Minibinder variants against an FxLYD domain-containing protein

The target is the FxLYD domain-containing protein from Niallia, and the sequence shown may be one domain of it.

Target sequence: MWNSVTNDTSVATVATNTPKTSKGTLVLEDTNCKSDGEYTYMTGFVKNIDDYSHSFIELKGVLKDSQGNVLNTETTYAVGSEQLQPNERKDYEIMMQTVEGSSDCSYSISNFD

Starting binder sequence: VLRIEIVDEVEFENEGEKEAFNRQKKEYEKEGYEVRIVLVEDEETGRKAVLLVYYNPGDRLFNSRFFFFDDAFRKEQRQIQKEAIKLVKEELQ

Here is the predicted structure of the unmutated complex.
């Protein structure tokens, strides 16, 4: 791997190139989807498994019926301008109105810096 | 004590957050949603949070979304989002 020290022989290849492309940068953990009858709540944690901090981490929740039709969507920022450091995780919650006939919840990381 | 109110505009100190908010509001409006801005202030600490409440009259779904959540509001998050939707529904009557 690169020398991890601030060495005098700096490595020309900087992080601006793709980090470990065969490995994800952010992952969702402990995802859960529950309705109180009126609202559906999608909760969990986003964890930074990359070597770099990330900001403006946006998550998307999608409520579907049994045929896969999208009934409702909502997004949230788990992280705004602050930085989520390597190996840190942040809880999130997405709230959307419950739609009758829903049977499935899906989640994704829709954007990050 | 939280103050929750519909406002005409909000200011953000961070330019990236301001851009993200404005972009999303414009996107909802372009998609035909009615949109309202809701400001939350903790009167004891002065901390603030911003939500958009949006709905499409045709499908009658109301949603609310924080724009940059302060962890100080975590405990009341669901209550705040529900109250914001209630305020907007009352304004539309």
């Amino acid at each position: 791997m690169w020398n991890s020290v601030t060495n005098d022989t700096s490595v020309a290849t900087v992080a601006t190139n793709t980090p470990k492309t065969s490995k994800g940068t952010l992952v969702l953990e402990d995802t859960n989807c529950k309705s109180d009858g009126e609202y559906t709540y999608m909760t969990g944690f986003v964890k930074n498994i990359d070597d770099y901090s990330h900001s403006f981490i946006e998550l998307k929740g999608v409520l579907k019926d049994s045929q896969g039709n999208v009934l409702n969507t909502e997004t949230t920022y788990a992280v705004g301008s602050e930085q989520l450091q390597p190996n840190e995780r942040k809880d999130y919650e997405i709230m959307m109105q419950t739609v009758e006939g829903s049977s499935d919840c899906s989640y994704s990381i829709s954007n990050f810096d | 004590v939280l103050r929750i109110e519909i406002v005409d505009e909000v200011e953000f100190e961070n330019e990236g957050e301001k851009e993200a908010f404005n972009r999303q509001k414009k996107e909802y409006e372009k998609e035909g949603y009615e949109v309202r801005i809701v400001l939350v202030e903790d009167e004891e600490t002065g901390r603030k949070a911003v939500l958009l409440v949006y709905y499409n009259p045709g499908d009658r779904l109301f949603n609310s979304r924080f724009f940059f959540f302060d962890d100080a509001f975590r405990k009341e998050q669901r209550q705040i989002q529900k109250e914001a939707i209630k305020l907007v529904k009352e304004e539309l009557q």

Every structure and every effect on binding described here is computed, read from how a structure prediction model scores the interface, and none has been measured.

1. The effect of N14Q/F68Y/R74I on binding is predicted to be negative, and strongly so. The variant is dropped. N14 and F68 sit in binder loops and R74 in helix 2. N14 packs against target S81, but Q14 only grazes it. F68 lies against target F56, Y77 and G80, and Y68 keeps no lasting contact. R74 pairs with target D91 despite having K90 nearby, while I74 just brushes D91. Isoleucine has no charge to offer D91, which may be part of the loss. New contacts from L61 and N63 to target N72 do not make up for it.

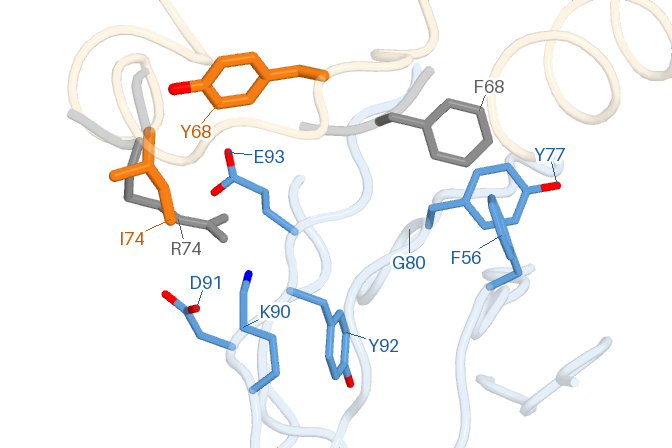
F68Y and R74I in the binder, old side chains gray and new ones orange, with target residues including F56, Y77, K90 and D91 in blue. Only one of the repeated predictions is pictured each time, with dashes for its possible hydrogen bonds; the discussion ignores those that don't recur across predictions.

2. It is L61Y/R65Y/K82E whose predicted consequences for binding are reported here: binding worsens by a large margin, and the starting design stays the best so far. L61 and R65 are on strand 4, K82 on helix 2. Y61 still packs on target Q97. R65 forms a salt bridge with target E58 and hydrogen bonds to T75; Y65 keeps hydrogen bonds to both and spreads over T75, T76 and Y77, but the ion pair is gone. K82 pairs with target D36, whereas E82 sets a negative charge beside it. Those charge changes are a likely reason, though the mutations are not separated.

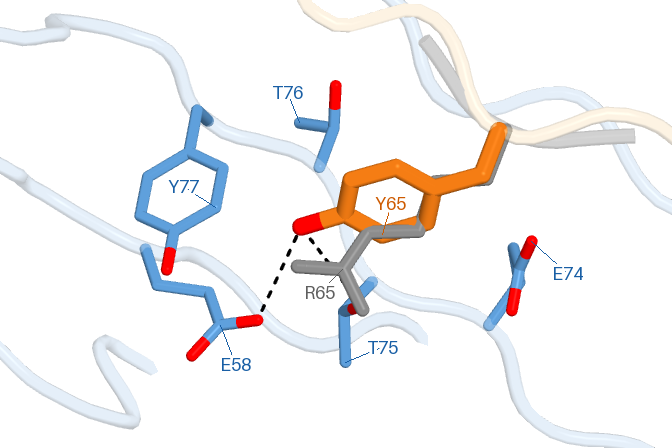
R65Y in the binder, with target residues E58, E74, T75, T76 and Y77.

3. Annotation for R78E: predicted to be affinity-reducing, severely. The mutation is not kept. R78, on helix 2, packs on target Y41 and E93 and forms a salt bridge with E93. With glutamate there, the model settles on no reliable placement of the binder, so there are no new contacts to compare. As this is a single mutation, the loss belongs to it alone. A negative side chain facing E93 would be expected to repel where arginine attracts.

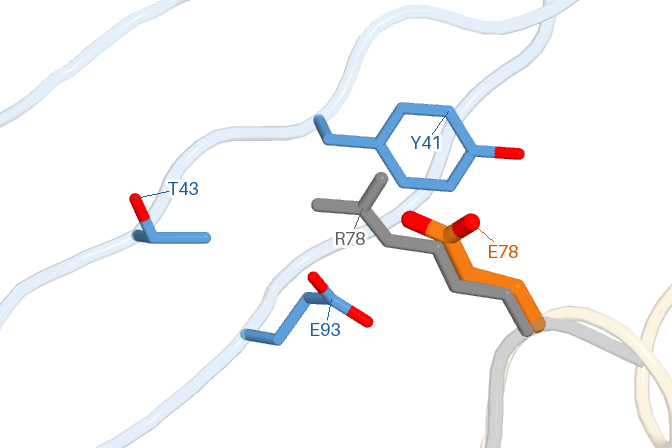
R78E laid onto the earlier design's pose, with target residues Y41, T43 and E93.

4. Binding verdict, N63I in the binder: worsened, according to the prediction, and the best design so far is unchanged. N63 is on strand 4, where it makes only light contact with target N72, E74, M96 and Q97. I63 makes no stable contact at all. Elsewhere, the backbone hydrogen bond from F62 to Q97 and the salt bridge from R65 to E58 disappear. A bulky, greasy side chain probably suits the polar N72 and E74 poorly, but the contacts do not show how the change reaches R65.

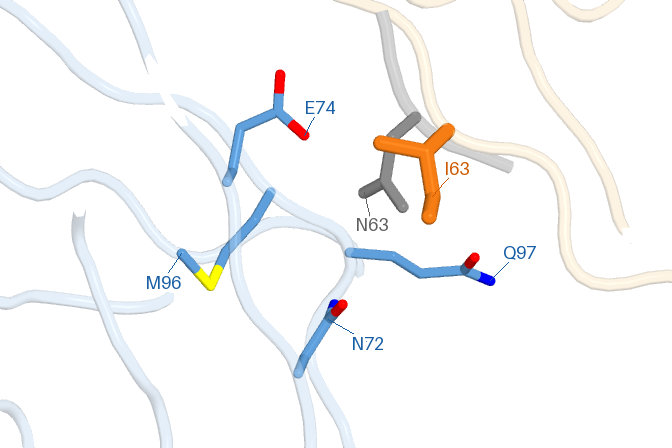
N63I in the binder, with target residues N72, E74, M96 and Q97.

5. E17D/R23K/Q81K seems to diminish affinity in the model, and the variant is set aside. E17 and R23 are on helix 1, Q81 on helix 2. E17 packs on target F56 and S81 and hydrogen bonds to S81, even with E82 close by. D17 merely skims F56, G80 and S81; aspartate is shorter, so it may not reach as well. R23 has only a faint contact with target Y77, which K23 loses. K81 packs on target M95 just as Q81 does. F68 also loses its packing on F56 and Y77.

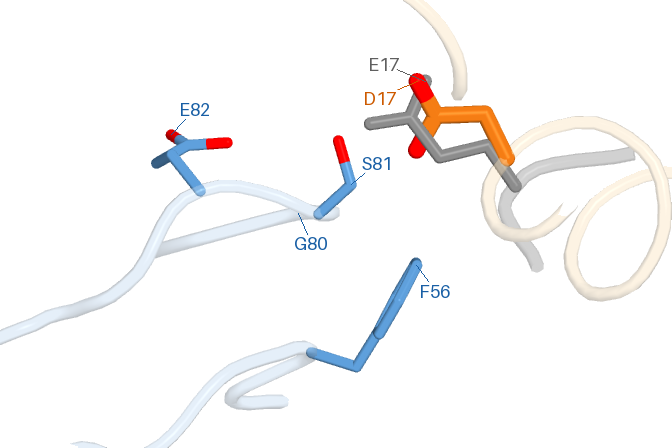
E17D in the binder, with target residues F56, G80, S81 and E82.

6. For the L61E/R65K/F68L variant, binding to the target probably persists unchanged, as far as the prediction can tell. With no gain, it is not carried forward. On strand 4, E61 packs on target Q97 as L61 does. K65 keeps the hydrogen bonds to T75 but shifts its salt bridge from target E58 to E74. In the loop, L68 still packs on Y77 and G80 but no longer on F56. Lysine keeps the positive charge of arginine, which may be why position 65 tolerates the swap.

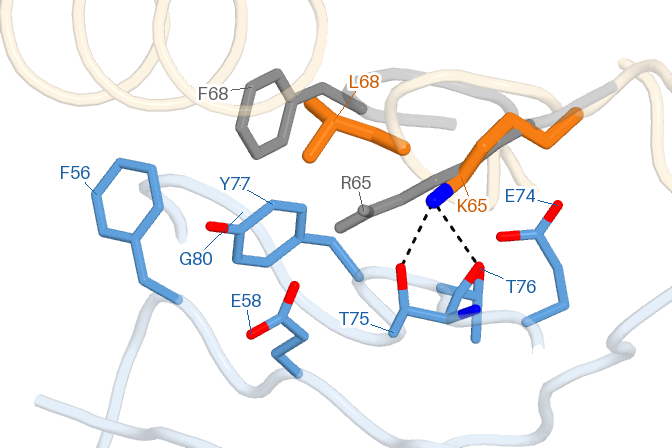
R65K and F68L in the binder, with target residues including F56, E58, E74, T75 and Y77.

7. The effect of N14Q/R65P/I85V on binding is predicted to be negative, again by a wide margin, so the starting design remains the best so far. Before the change, loop residue N14 packs on target S81, strand residue R65 holds E58 and T75, and helix 2 residue I85 packs on Y39. The model gives no trustworthy pose for the variant, so none of the new side chains can be judged by its contacts. Proline is a poor fit within a strand and carries no charge for E58, which makes R65P a plausible contributor, but not a proven one.

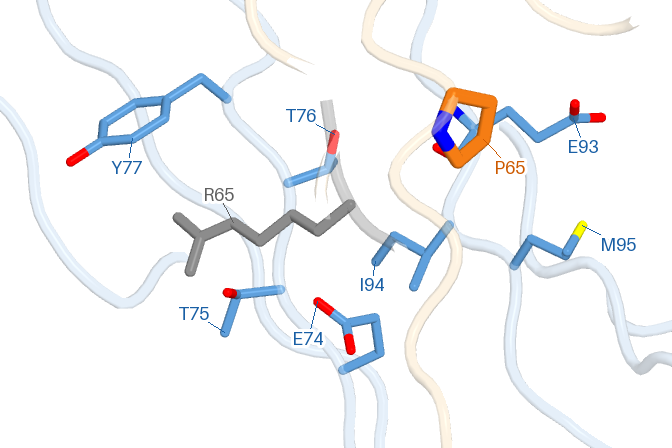
R65P laid onto the earlier design's pose, with target residues including E74, T75, T76, Y77 and M95.

8. It is E17Q/F62L/F67R whose predicted consequences for binding are reported here: binding worsens greatly. The variant is discarded. On helix 1, Q17 loses the hydrogen bonds E17 makes to target S81 and keeps only slight contact with F56 and S81. On strand 4, L62 loses the backbone hydrogen bond to Q97. In the loop, F67 packs on target Y77, but R67 scarcely meets it. Replacing an aromatic ring with a charged chain probably weakens the match to Y77, though the three mutations cannot be told apart.

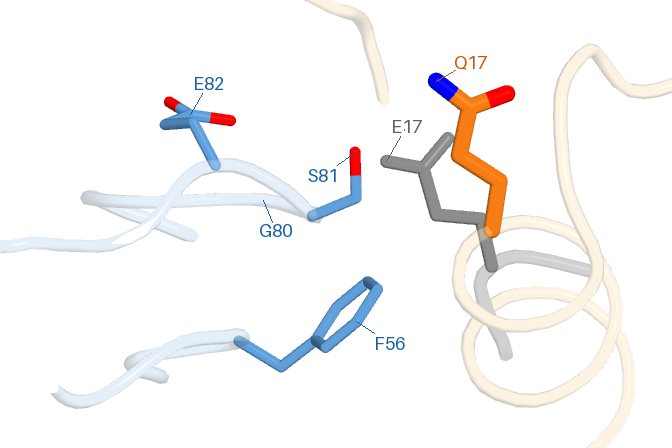
E17Q in the binder, with target residues F56, G80, S81 and E82.

9. Annotation for L61Q/R65S/Q81L: predicted to be affinity-reducing, and heavily. Nothing is carried forward. On strand 4, Q61 trades packing on target Q97 for a hydrogen bond to N72. S65 keeps a hydrogen bond to the backbone of T75 and its own backbone bonds to E74, but the salt bridge to E58 is lost. On helix 2, L81 packs on M95 as Q81 does. Serine is small and uncharged, so it cannot replace arginine's pairing with E58, a likely part of the loss.

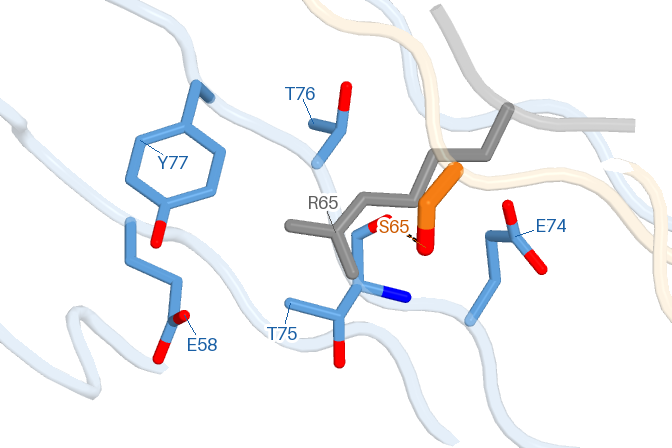
R65S in the binder, with target residues E58, E74, T75, T76 and Y77.

10. Binding verdict, S64M/Q81W/K82E in the binder: predicted to be much worsened. The best design so far stands. On strand 4, M64 has the same weak contact with target E74 as S64, but loses the one with M95. On helix 2, W81 spreads over Y39, M95, M96 and Q97, well beyond the M95 that Q81 covers. E82 loses the salt bridge to D36 and sits near another acid, E38. That negative charge is probably unwelcome, and R78's new salt bridges to D36 and E38 do not rescue the variant.

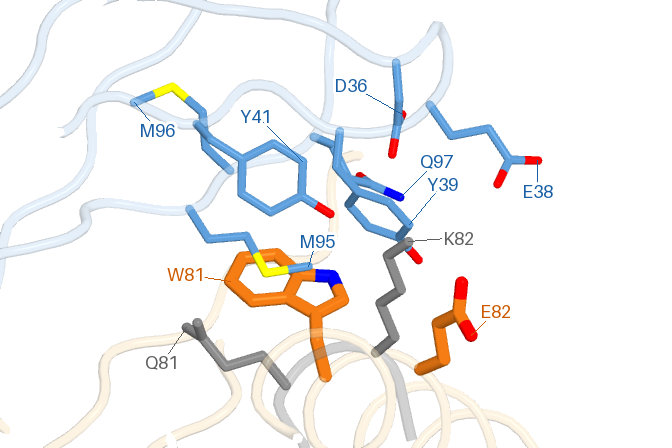
Q81W and K82E in the binder, with target residues including D36, E38, Y39, M95 and Q97.

11. R65F seems to diminish affinity strongly in the prediction, and it is rejected. This is position 65 on strand 4 changed alone. R65 has a salt bridge with target E58, hydrogen bonds to T75 and packing on T75. F65 only lightly meets E74 and T75. Phenylalanine can neither pair with E58 nor hydrogen bond through its side chain, which probably accounts for much of the loss. E17 also loses its hydrogen bond to the backbone of S81.

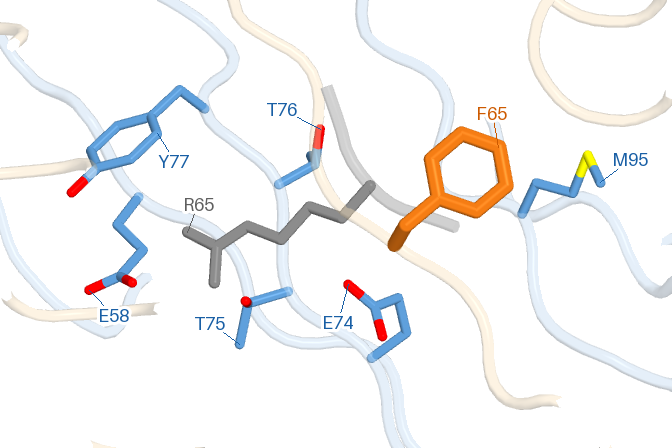
R65F in the binder, with target residues including E58, E74, T75 and Y77.

12. For the G16A/S64A/Q81K variant, binding to the target probably improves, and this becomes the best design so far. On helix 1, A16 packs on target F56, where G16 barely reached it; the added methyl group may help. On strand 4, A64 keeps a light contact with E74. On helix 2, K81 packs on M95 as before. N14 now hydrogen bonds to S81, and L61 adds N72 to its packing. The three mutations arrive together, so the gain cannot be assigned to any one.

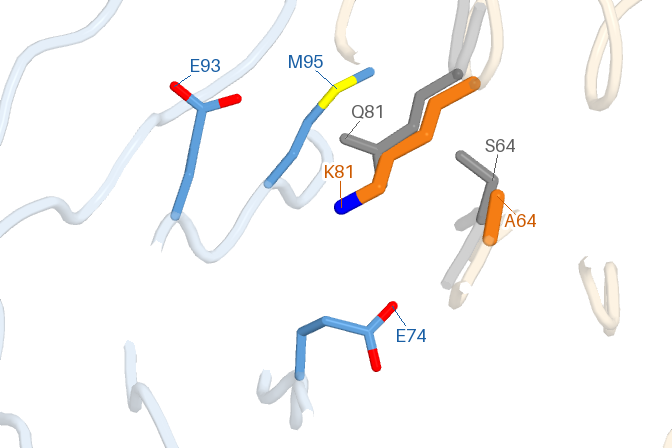
S64A and Q81K in the binder, with target residues E74, E93 and M95.

13. The effect of Y54R on binding is predicted to be positive, and the mutation is carried forward into a new best design so far. Y54, on strand 3, makes one hydrogen bond to target E74. R54 forms a salt bridge with E74 and also hydrogen bonds to the backbone of T73. A positive charge facing an acid is the likely advantage over tyrosine, and since nothing else changes, the gain belongs to this mutation. Nearby, N63 picks up hydrogen bonds to N72 and to the backbone of Q97.

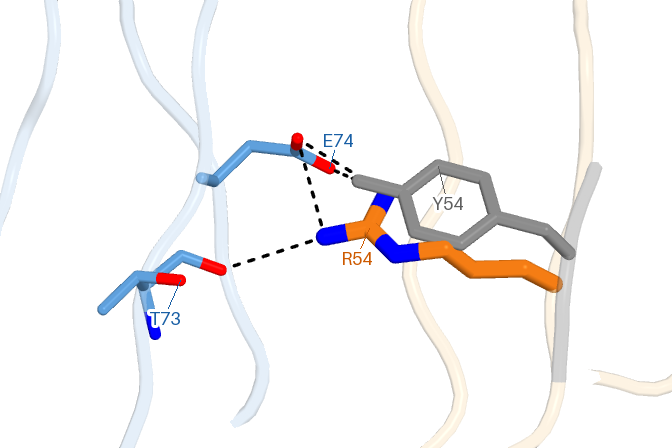
Y54R in the binder, with target residues T73 and E74.

14. It is N14K/E17S/F69L whose predicted consequences for binding are reported here: binding worsens sharply, and the variant is not kept. In its loop, K14 keeps the hydrogen bond to target S81 and adds packing on it. On helix 1, S17 gives up the hydrogen bonds E17 makes to S81 and barely contacts F56. F69, in another loop, has a weak contact with K90 that L69 lacks, and D71 loses its salt bridge to K90. Serine is probably too small to do E17's work, but the mutations are not separated.

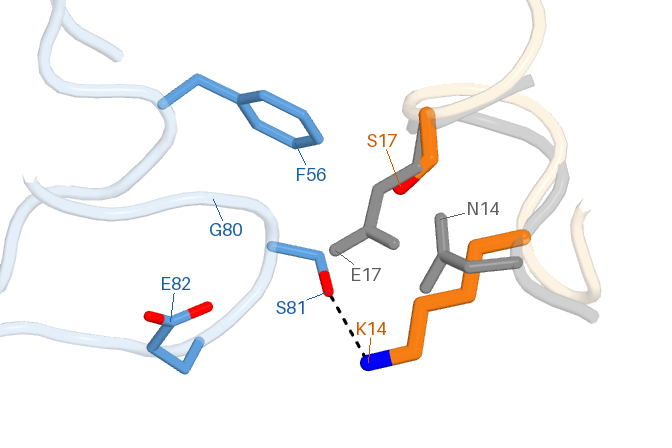
N14K and E17S in the binder, with target residues F56, G80, S81 and E82.

15. Annotation for Q77Y/R78V/K81M: predicted to be affinity-reducing, so the best design so far is unchanged. All three positions are on helix 2. Y77 packs on target E93 as Q77 does, and M81 packs on M95 as K81 does. V78 still packs on Y41 but loses both the packing and the salt bridge to E93. Valine has no charge for that acid, a reasonable though unisolated explanation. R54 also loses its hydrogen bond to the backbone of T73.

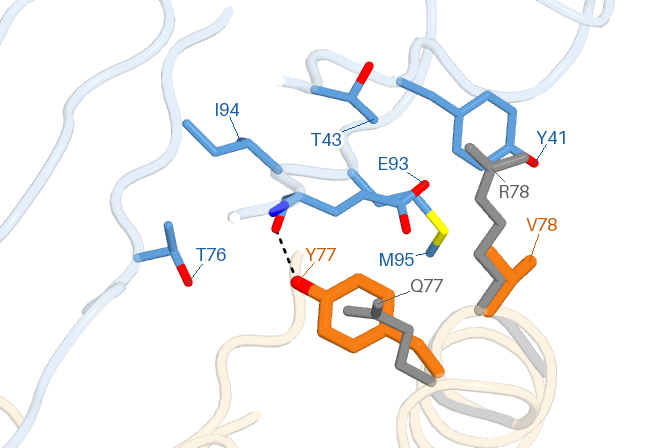
Q77Y and R78V in the binder, with target residues including Y41, T43, E93 and M95.

16. Binding verdict, L61E/F67Y/K82D in the binder: predicted to be far worse, and the variant is abandoned. Beforehand, L61 on strand 4 packs on target N72, Q97 and V99, F67 in the loop packs on Y77, and K82 on helix 2 pairs with D36 and packs on Y39 and M95. The model finds no dependable pose for the variant, so the new contacts are unknown. K82D would put an acid where lysine pairs with one, a likely source of repulsion.

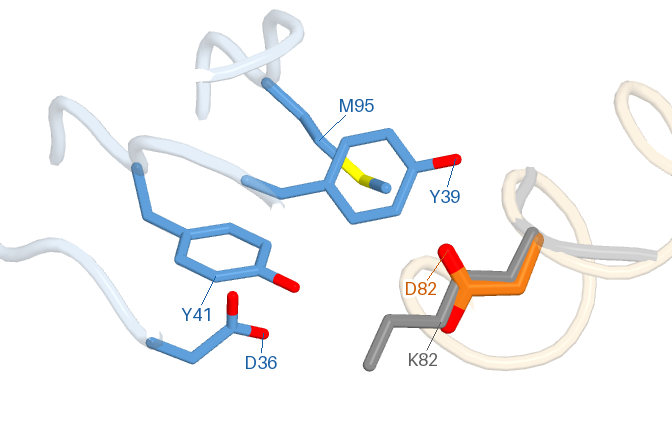
K82D laid onto the earlier design's pose, with target residues D36, Y39, Y41 and M95.

17. R65M/R74Y/R78S seems to diminish affinity in the model, and it goes no further. M65, on strand 4, packs on target T75, T76 and Y77 but loses the salt bridge to E58 and the hydrogen bonds to T75. On helix 2, Y74 packs on D91 and hydrogen bonds to the backbone of Y92, yet no longer pairs with D91. S78 has only traces of contact with Y41, E93 and M95. Three positive charges vanish opposite acids, which probably matters more than the packing that remains.

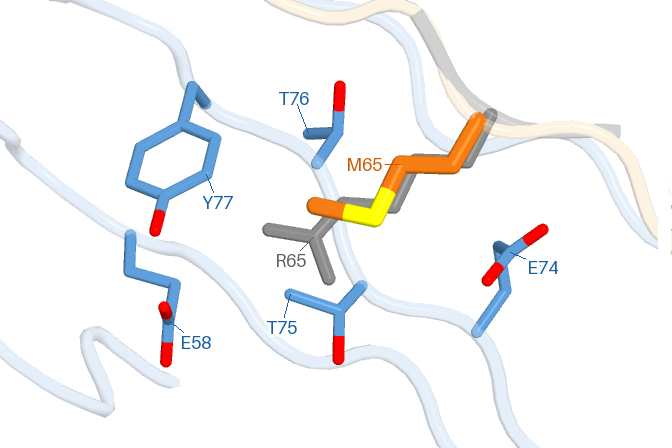
R65M in the binder, with target residues E58, E74, T75, T76 and Y77.

18. For the R74K variant, binding to the target probably persists unchanged, and the mutation is not adopted here. R74, on helix 2, pairs with target D91, and K74 does the same. The close approach to the like-charged K90 is no longer seen, while R65 loses its hydrogen bond to the backbone of T75. Both side chains are positive, which likely explains why the swap makes little difference.

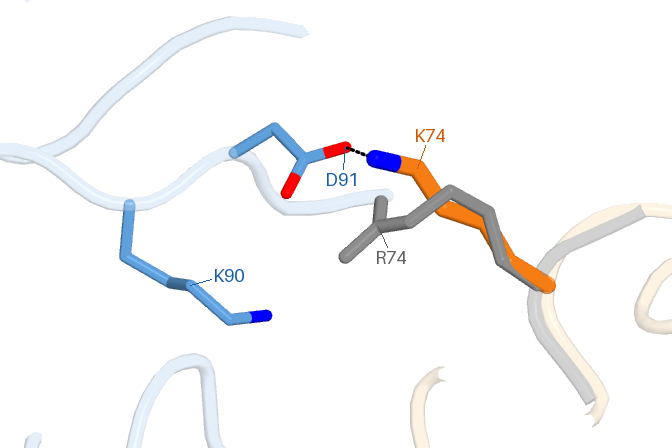
R74K in the binder, with target residues K90 and D91.

19. The effect of N63G/R65K/R74K on binding is predicted to be positive, and the variant becomes the best design so far. On strand 4, G63 gives up hydrogen bonds to target N72 and Q97, while K65 keeps the salt bridge to E58, a hydrogen bond to T75 and packing on T75 and Y77. On helix 2, K74 keeps its pairing with D91. A64's backbone now hydrogen bonds to E74, and R78 also packs on M95. R74K alone is neutral, so the gain probably involves N63G, R65K or the combination; the contacts do not say which.

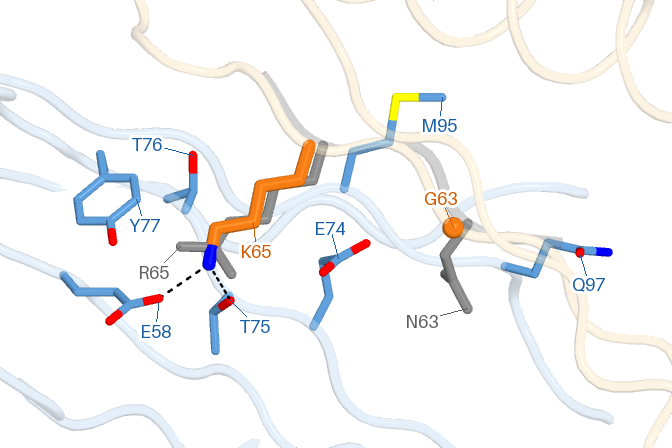
N63G and R65K in the binder, with target residues including E58, E74, T75, Y77 and Q97.

The variant from paragraph 19 is the best overall, and its predicted binding is far better than the starting design's. It carries G16A, Y54R, N63G, S64A, R65K, R74K and Q81K.

Final binder sequence: VLRIEIVDEVEFENEAEKEAFNRQKKEYEKEGYEVRIVLVEDEETGRKAVLLVRYNPGDRLFGAKFFFFDDAFKKEQRQIKKEAIKLVKEELQ

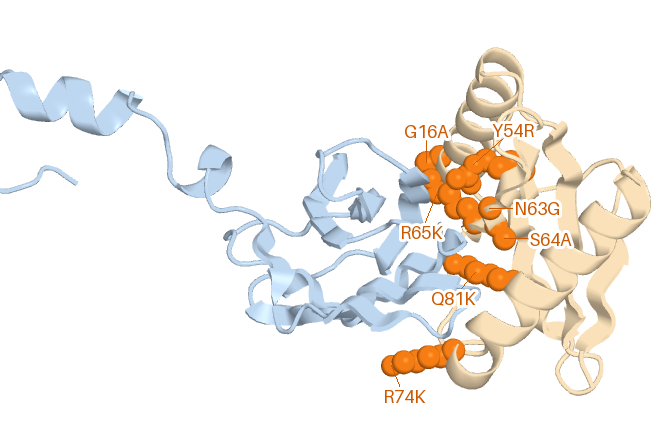
The whole final complex, target pale blue and binder pale orange, with the side chains that differ from the start as orange spheres.

What this target wants from a binder

The predictions favor positive side chains opposite the target's acids. Position 78 wants arginine against E93: glutamate alone is very damaging. Position 65 wants arginine or lysine for E58 and T75, since phenylalanine alone fails badly and every other uncharged replacement sits in a losing variant. Arginine at 54 suits E74, and either arginine or lysine at 74 suits D91. Lysine at 82 pairs with D36; acids there appear only in losing combinations, so they are best avoided, with some doubt.

Around F56, Y77 and S81, the predictions favor keeping E17 and the aromatic F67. Every replacement tried at either position comes in a losing variant, though never alone. F68 is less strict, as leucine appears in a neutral combination. A small residue at 16 is compatible with packing on F56. At 63, isoleucine alone hurts, while glycine is accepted in the best design. Position 61 packs well as leucine, but its need for a greasy side chain is unproven. Position 81 contacts M95 with every side chain tried, so that contact alone is a poor guide to binding.